The target is a bacterial methionine--tRNA ligase, or a portion of it: MEPLKPEISYEDFEKVDLRAARILAAEPVPKSSKLVKLRIDIGEERTIVAGIAKDYKPEDLVGKSIVIVANLKPTKLMGVESRGMLLATDAVEGLTLIGFDKPPKTGAKVR

The starting binder is an antibody Fv: VH: QVQLQQSGADLVRPGASVKLSCTASGFTSKNYLLHWVKQRPEQGLEWIGRIFPTDGETKYAPKFQDKATLTADTSSNTAYLQLSSLTSEDTAVYYCGRLLHRSSWGQGTTLTVSS VL: DIVMTQSQKLMSTSVGDRVSITCKASQIVSEYVAWYQQKPGQSPKPLIYLADDRATGVPDRFTGSGSGTDFTLTINNVQSDDLADYFCLQTFSLPYTFGAGTKLELK

Backbone model:
């Protein structure tokens, strides 16, 4: 079991804007065996890039609801601008997306 | 290879309704987002809306909210665009397709509304 | 709705030329602009998405550029097969909206 990170305040956690998102389109990023380019709906539409290709085929991602960090500063990954980050398990044996027990409203705040 | 086959040309009278179809084949997953687009020479391309066939969730352009109804039948891999209260303004070519990444467009259905 | 304006409806060119087709958004759309090619009797074909990301199978002589509100599709070394209509599309917000198109024809 990995050690826990140091404690944070509730105010620190509130800085992170977590939203339900629906994947509208997915395709591999050229020249990358790890990256998938995702078009997502969080109440507005945007593109994110995620290192999940080894665990998910792009065609199986479309329509899934996921949790994202919506307020990360944009960054470029392999030439593609990514405006957010999805949440998943980070395990040696494989990655699993964080989803919802019941269908969420797209863009719903997650706390 | 993903293919979208649309229903054939149709000629209808003003005031009627019509249901255009789009049948998908070659998908490895039933999870896709299907868009509909209207094309007229003078008005160009207009996005009508989109549907997730698996759960029927839709979004419409406001212009088409009272004109178009998108539905899907996953058992037949067929999506439908229903247009109601037809007028001459509905005369157009209608496409179904995927947008936002590798495109798979149907061949288009020509609809003519004439008295 | 976001209006996508292609100020040139018709452009005349010669094989081998370099042409630039412009598209202006009525508000900021970041990089969420795509370009489509359409030949008579055919469905639209994607050329560029995310302003500068060439679609699979599209020749290198097609390039996209721009961000924010001003976008350009550049065709280098125009071929006779490139004579078509070209449309921009914004996918920043619903409803998605297309430019009215630019027809490229031989001089």
């Amino acid at each position: 079991m990995e050690p826990l990170k140091p404690e944070i305040s509730y105010e620190d956690f509130e800085k992170v804007d977590l939203r339900a998102a629906r994947i509208l389109a997915a395709e591999p990023v050229p020249k990358s065996s790890k990256l998938v380019k995702l078009r997502i709906d969080i109440g507005e539409e945007r593109t994110i890039v995620a290192g999940i290709a080894k665990d998910y085929k792009p065609e199986d991602l479309v329509g899934k609801s996921i949790v994202i960090v919506a307020n990360l500063k944009p960054t470029k990954l392999m030439g593609v601008e990514s405006r957010g980050m999805l949440l998943a398990t980070d395990a040696v044996e494989g990655l699993t997306l964080i989803g919802f027990d019941k269908p969420p409203k797209t863009g719903a705040k997650v706390r | 290879q993903v293919q979208l086959q649309q229903s054939g040309a149709d000629l209808v009278r003003p005031g009627a309704s019509v249901k255009l179809s789009c049948t998908a084949s070659g998908f490895t997953s039933k999870n896709y987002l299907l868009h509909w687009v209207k094309q007229r020479p003078e008005q160009g391309l207009e996005w009508i809306g989109r549907i997730f066939p698996t759960d029927g969730e839709t979004k419409y352009a406001p212009k088409f909210q009272d004109k178009a109804t998108l539905t899907a039948d996953t058992s037949s891999n067929t999506a439908y665009l229903q247009l109601s209260s037809l007028t001459s303004e509905d005369t157009a070519v209608y496409y179904c397709g995927r947008l936002l990444h590798r495109s798979s467009w149907g061949q288009g259905t020509t609809l003519t509304v004439s008295s | 709705d976001i209006v996508m304006t292609q100020s040139q409806k018709l452009m005349s060119t010669s094989v081998g030329d370099r042409v630039s087709i412009t598209c202006k958004a009525s508000q900021i759309v970041s990089e969420y602009v795509a370009w489509y090619q359409q030949k008579p009797g055919q469905s639209p074909k994607p050329l560029i998405y995310l302003a500068d990301d060439r679609a699979t199978g599209v020749p290198d002589r097609f390039t996209g550029s721009g961000s924010g509100t001003d976008f350009t599709l550049t065709i280098n070394n125009v071929q006779s097969d490139d004579l078509a209509d070209y449309f921009c599309l914004q996918t920043f917000s619903l409803p998605y909206t297309f430019g009215a198109g630019t027809k490229l024809e031989l001089k």

The site lies mostly on strands of the target. Leu24, Ala25, Val62 and Gly63 offer an uncharged surface, accompanied by basic Arg22, Lys37 and Arg39 and acidic Glu27, Asp41 and Glu45. Binder residues carry a VH or VL label, target residues carry none, and numbering runs sequentially along each chain.

At the start, VH Phe52 rests against Arg22, Leu24 and Gly63. VH Arg50 forms salt bridges with Asp41 and Glu45, while VH Asp55 and VH Glu57 pair with Arg22. CDR-H3 covers Leu24, Ala25 and Glu27, and VL Tyr96 hydrogen-bonds to Glu45.

Every structure and binding outcome here reflects a model's assessment of the interface, not a measurement. Each variant is built from, and compared with, the best design so far, called the incumbent.

After VH Asp55Asn, VH Leu99Tyr and VH His101Ile, the binder is predicted to show about the same affinity as the starting design. The pose shifts. VH Asn55 trades the Arg22 salt bridge for hydrogen bonds to the backbone of Pro103 and Pro104, and VH Tyr99 reaches Val62. However, VH Ile101 loses the histidine's contact with Ala25 and Glu27, and packing on Leu24 thins. Gains and losses appear to cancel, and the starting design remains the incumbent.

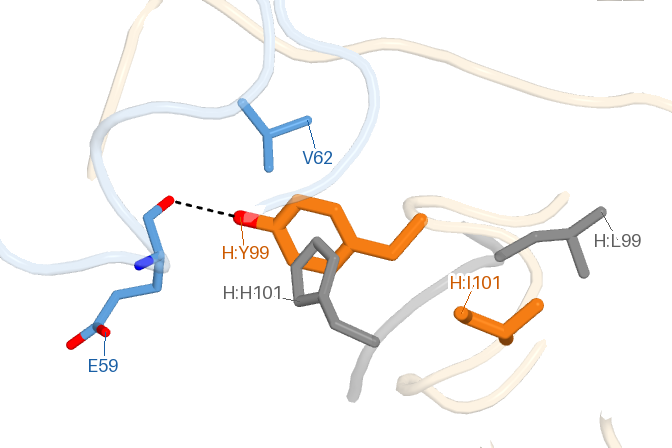
VH His101Ile and VH Leu99Tyr with Glu59 and Val62, the old binder laid onto the new pose, showing old side chains in gray, new ones in orange and target residues in blue. Dashes in these pictures mark polar contacts in a single prediction; a bond that most other predictions lack is treated as absent in the text.

Combining VH Asn31Ser with VL Leu94Tyr is predicted to disfavor complex formation strongly. In the incumbent, VH Asn31 only grazes Glu59 and Val62, and VL Leu94 only grazes Glu45. The variant cannot be placed reliably on the target, so no new contacts explain the loss. The tyrosine may be too bulky, but neither change is tested alone, and both are discarded.

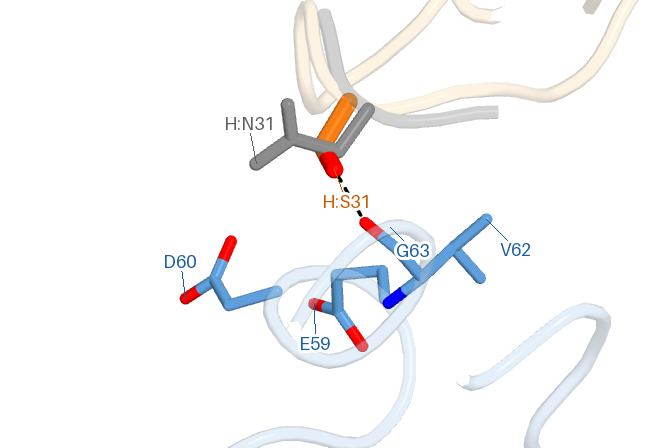
VH Asn31Ser with target residues Glu59, Asp60, Val62 and Gly63.

Following VL Phe92Trp, the target is expected to be bound about as well as by the incumbent. Both rings sit at the fringe of Arg39 and Glu45, so the larger one seems to find nothing more to cover. The phenylalanine stays.

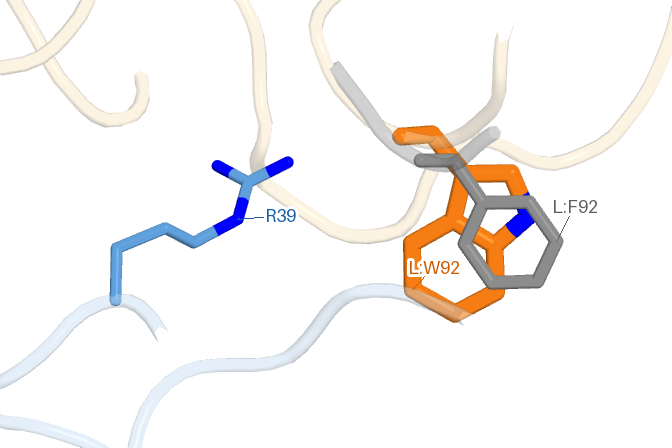
VL Phe92Trp beside the target's Arg39.

Per the model, binding after VH Ser29Leu, VH Tyr32Asn and VL Tyr49Val moves downward. VH Ser29 hydrogen-bonds to the backbone of Glu59, which a leucine side chain cannot do, while VH Tyr32 brushes Val62 and VL Tyr49 brushes Glu27. The variant has no dependable pose, so the cause remains open, and none of these changes is kept.

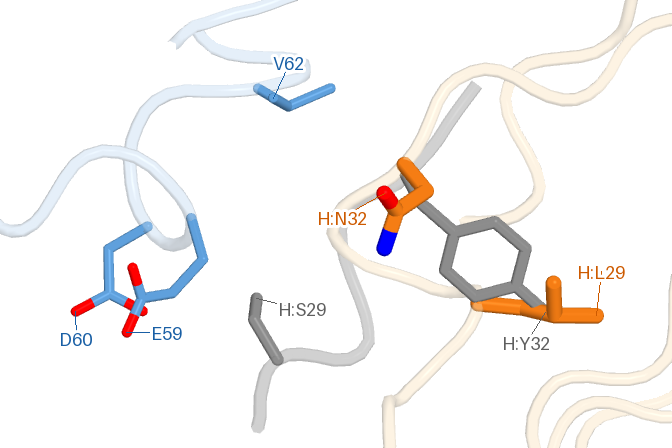
VH Ser29Leu and VH Tyr32Asn with Glu59, Asp60 and Val62, the variant laid onto the earlier design's pose.

The VL Phe92Gln variant brings no predicted gain and no loss. Glutamine keeps the marginal contact with Arg39 and gives up the one with Glu45. An aromatic ring appears dispensable here, and the incumbent stands.

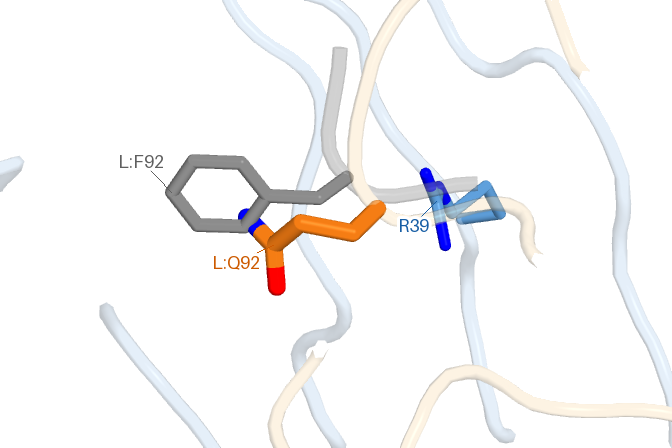
VL Phe92Gln beside the target's Arg39.

Next comes VH Phe52Trp, and predicted affinity for the target improves. In CDR-H2, tryptophan keeps the phenylalanine's packing against Arg22, Leu24 and Gly63 and extends it to Val62. The broader indole probably covers this largely nonpolar patch more fully. Elsewhere, VL Tyr32 settles against Arg39, while VH Leu33 leaves Leu24 and CDR-H3 leaves Ala25. This variant becomes the incumbent.

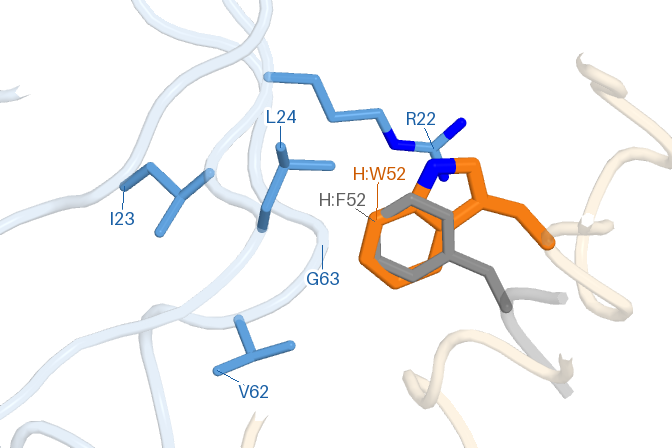
VH Phe52Trp with target residues Arg22, Ile23, Leu24, Val62 and Gly63.

After VL Leu94Pro, the binder is expected to gain affinity over the incumbent. Where leucine scarcely reaches Glu45, proline packs against it. The compact ring may fit better along the glutamate's methylene groups, and its restricted backbone may steady CDR-L3. The proline is carried forward.

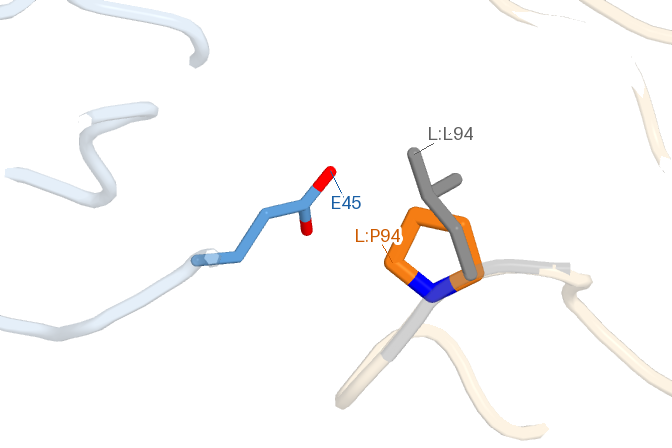
VL Leu94Pro beside the target's Glu45.

Pairing VH Trp52Phe with VL Tyr96Phe is predicted to disfavor complex formation strongly. In the incumbent, VH Trp52 spans Arg22, Ile23, Leu24, Val62 and Gly63, and VL Tyr96 both packs against Glu45 and hydrogen-bonds to it. No trustworthy pose emerges for the variant. The reversion undoes an earlier gain, but the starting design docks with VH Phe52, so losing the tyrosine hydroxyl plausibly adds to the damage. Both changes are rejected.

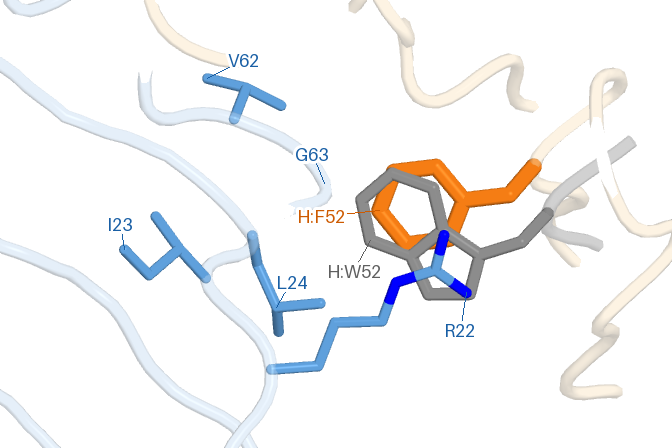
VH Trp52Phe with target residues Arg22, Ile23, Leu24, Val62 and Gly63.

Following VH His101Arg and VL Tyr32Glu, the target is predicted to be bound better than by the incumbent. VH Arg101 replaces the histidine's hydrogen bond to Glu27 with a salt bridge and also lies against Ala25. VL Glu32 gives up the tyrosine's hydrogen bond to Thr47, but keeps the packing on Arg39 and adds a salt bridge to it. VH Lys59 also gains a hydrogen bond to the Gly43 backbone. Each new side chain meets an opposite charge, which likely explains the gain, though their shares cannot be separated. Both join the incumbent.

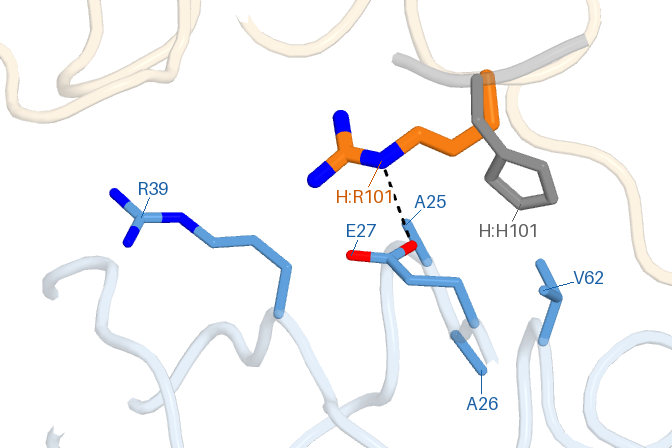
VH His101Arg with target residues Ala25, Ala26, Glu27, Arg39 and Val62.

Per the model, binding after VL Phe92Tyr moves neither up nor down. VL Phe92 by now makes a backbone hydrogen bond to Arg39, and tyrosine does the same. A main-chain bond need not depend on the side chain, and the change is not retained.

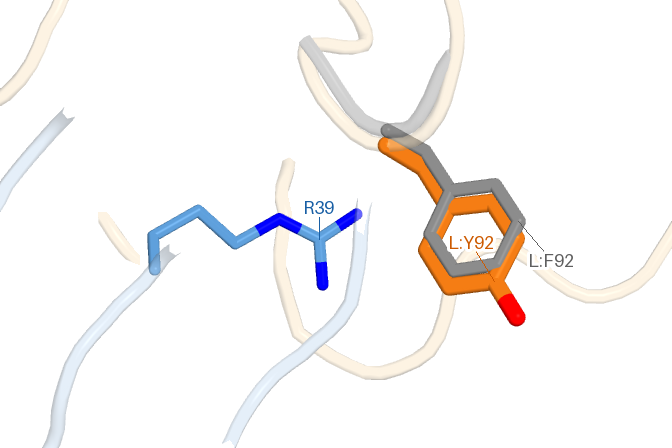
VL Phe92Tyr beside the target's Arg39.

The variant with VH Arg101Met, VL Phe92Tyr and VL Pro94Leu is one to drop, with weaker predicted binding. VH Met101 spreads over Ala25, Ala26, Glu27, Lys37, Leu38 and Arg39 but cannot form the arginine's salt bridge, although VH Arg102 now pairs with Glu27. VL Tyr92 keeps the backbone bond, VL Leu94 loosens the contact with Glu45, and hydrogen bonds from VH Glu57 to Thr106 and from VH Lys59 to Gly43 disappear. Since the tyrosine alone is neutral, the likely causes are the loss of the proline, the arginine or both. Wider contact at one position does not guarantee a better interface.

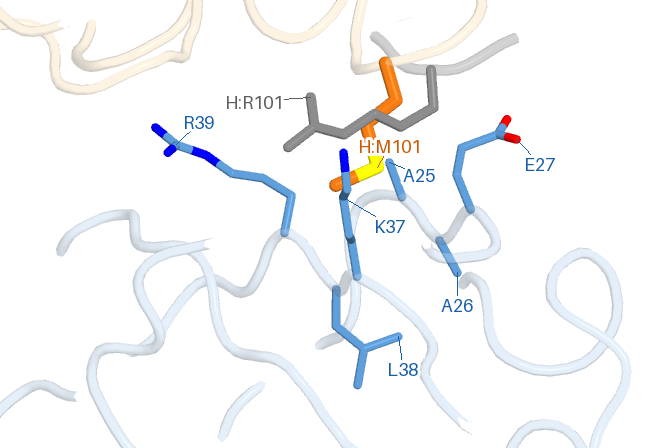
VH Arg101Met with Ala25, Ala26, Glu27, Lys37, Leu38 and Arg39, the old binder laid onto the new pose.

Next comes VH Thr54Asp, and predicted affinity for the target worsens sharply. The threonine makes only glancing contact with Arg22. An aspartate might seem a natural partner, yet the variant yields no reliable pose. VH Asp55 and VH Glu57 already engage that arginine, so another carboxylate may crowd the loop with negative charge. The threonine stays.

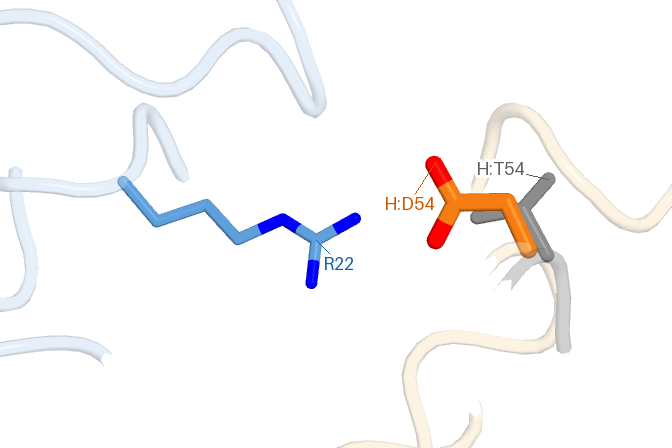
VH Thr54Asp with Arg22, the variant laid onto the earlier design's pose.

After VH Asn31Met, the binder shows parity with the incumbent in computed affinity. The asparagine rests on Gly63, whereas methionine finds no lasting contact. VH Trp52 picks up packing on Ile23, perhaps offsetting that loss. The incumbent is unchanged.

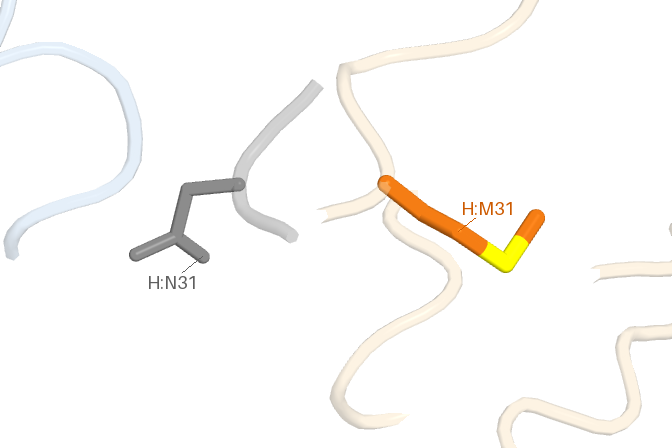
VH Asn31Met, the old binder laid onto the new pose, with no target residue near enough to draw.

Together, VH Asn31Met, VL Glu31Asp and VL Asp52Thr are predicted to favor complex formation. VH Met31 again leaves Gly63. VL Glu31, paired with Arg83 at the start, now bridges to Lys37, and aspartate preserves that bridge. Neither residue at VL position 52 holds a steady contact, and VH Lys59 loses its bond to Gly43. These contacts do not explain the gain. Because the methionine alone is neutral, one or both VL changes probably contribute. All three are carried forward.

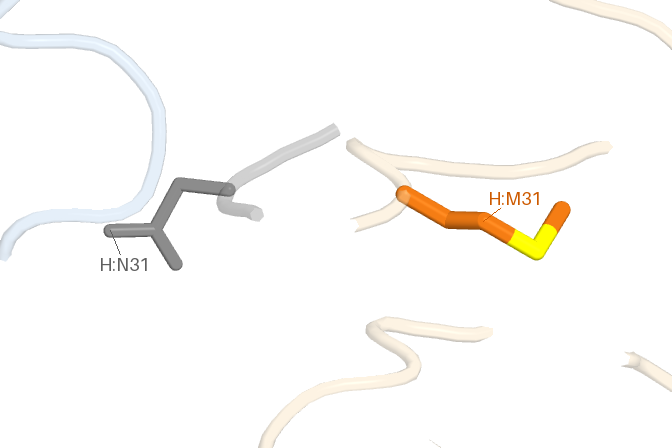
VH Asn31Met, with the old binder overlaid on the new pose and no target residue close enough to show.

Following VL Phe92Tyr on this new background, the target is expected to be bound about as well as by the incumbent. Tyrosine keeps the backbone hydrogen bond to Arg39 and adds packing against it, while VL Leu50 loses contact with Glu27. The exchange seems even, and the phenylalanine stays.

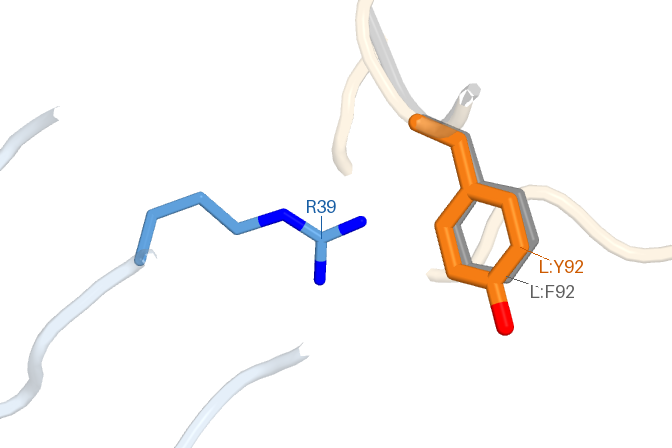
VL Phe92Tyr with the target's Arg39.

The best design overall carries VH Asn31Met, VH Phe52Trp, VH His101Arg, VL Glu31Asp, VL Tyr32Glu, VL Asp52Thr and VL Leu94Pro. It is predicted to bind far better than the starting design, and its interface is modelled with confidence.

Its sequence is: VH: QVQLQQSGADLVRPGASVKLSCTASGFTSKMYLLHWVKQRPEQGLEWIGRIWPTDGETKYAPKFQDKATLTADTSSNTAYLQLSSLTSEDTAVYYCGRLLRRSSWGQGTTLTVSS VL: DIVMTQSQKLMSTSVGDRVSITCKASQIVSDEVAWYQQKPGQSPKPLIYLATDRATGVPDRFTGSGSGTDFTLTINNVQSDDLADYFCLQTFSPPYTFGAGTKLELK

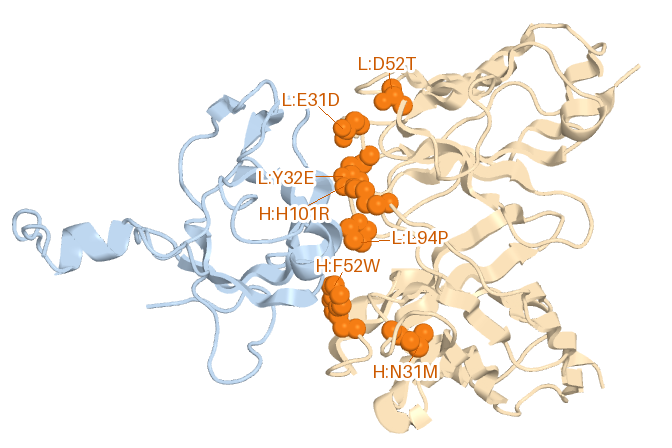
The whole final complex, with the target in pale blue, the binder in pale orange and side chains that differ from the start as orange spheres.

Against this target, the predictions favor a broad aromatic contact accompanied by matched charges. The clearest evidence, from single changes, supports tryptophan at VH 52, over the Leu24 and Val62 patch, and proline at VL 94, against Glu45. Arginine at VH 101 facing Glu27 and glutamate at VL 32 facing Arg39 are favored as a pair. The modelled interface also uses basic side chains at VH 50 and VH 59 for Asp41, acidic ones at VH 55 and VH 57 for Arg22, and an acid at VL 31 for Lys37. VH Leu100 covers Leu24 and VL Tyr96 bonds to Glu45, though none of these supporting roles is tested alone.

The predictions give little reason to vary VL 92, where every replacement tried is neutral. They argue against aspartate at VH 54 and, less directly because the changes come in groups, against leucine or tyrosine in place of VL Pro94, removing the hydroxyl of VL Tyr96, or trading the charge of VH Arg101 for nonpolar contact. New charges appear most useful where the target offers an opposite charge that the binder has not already paired.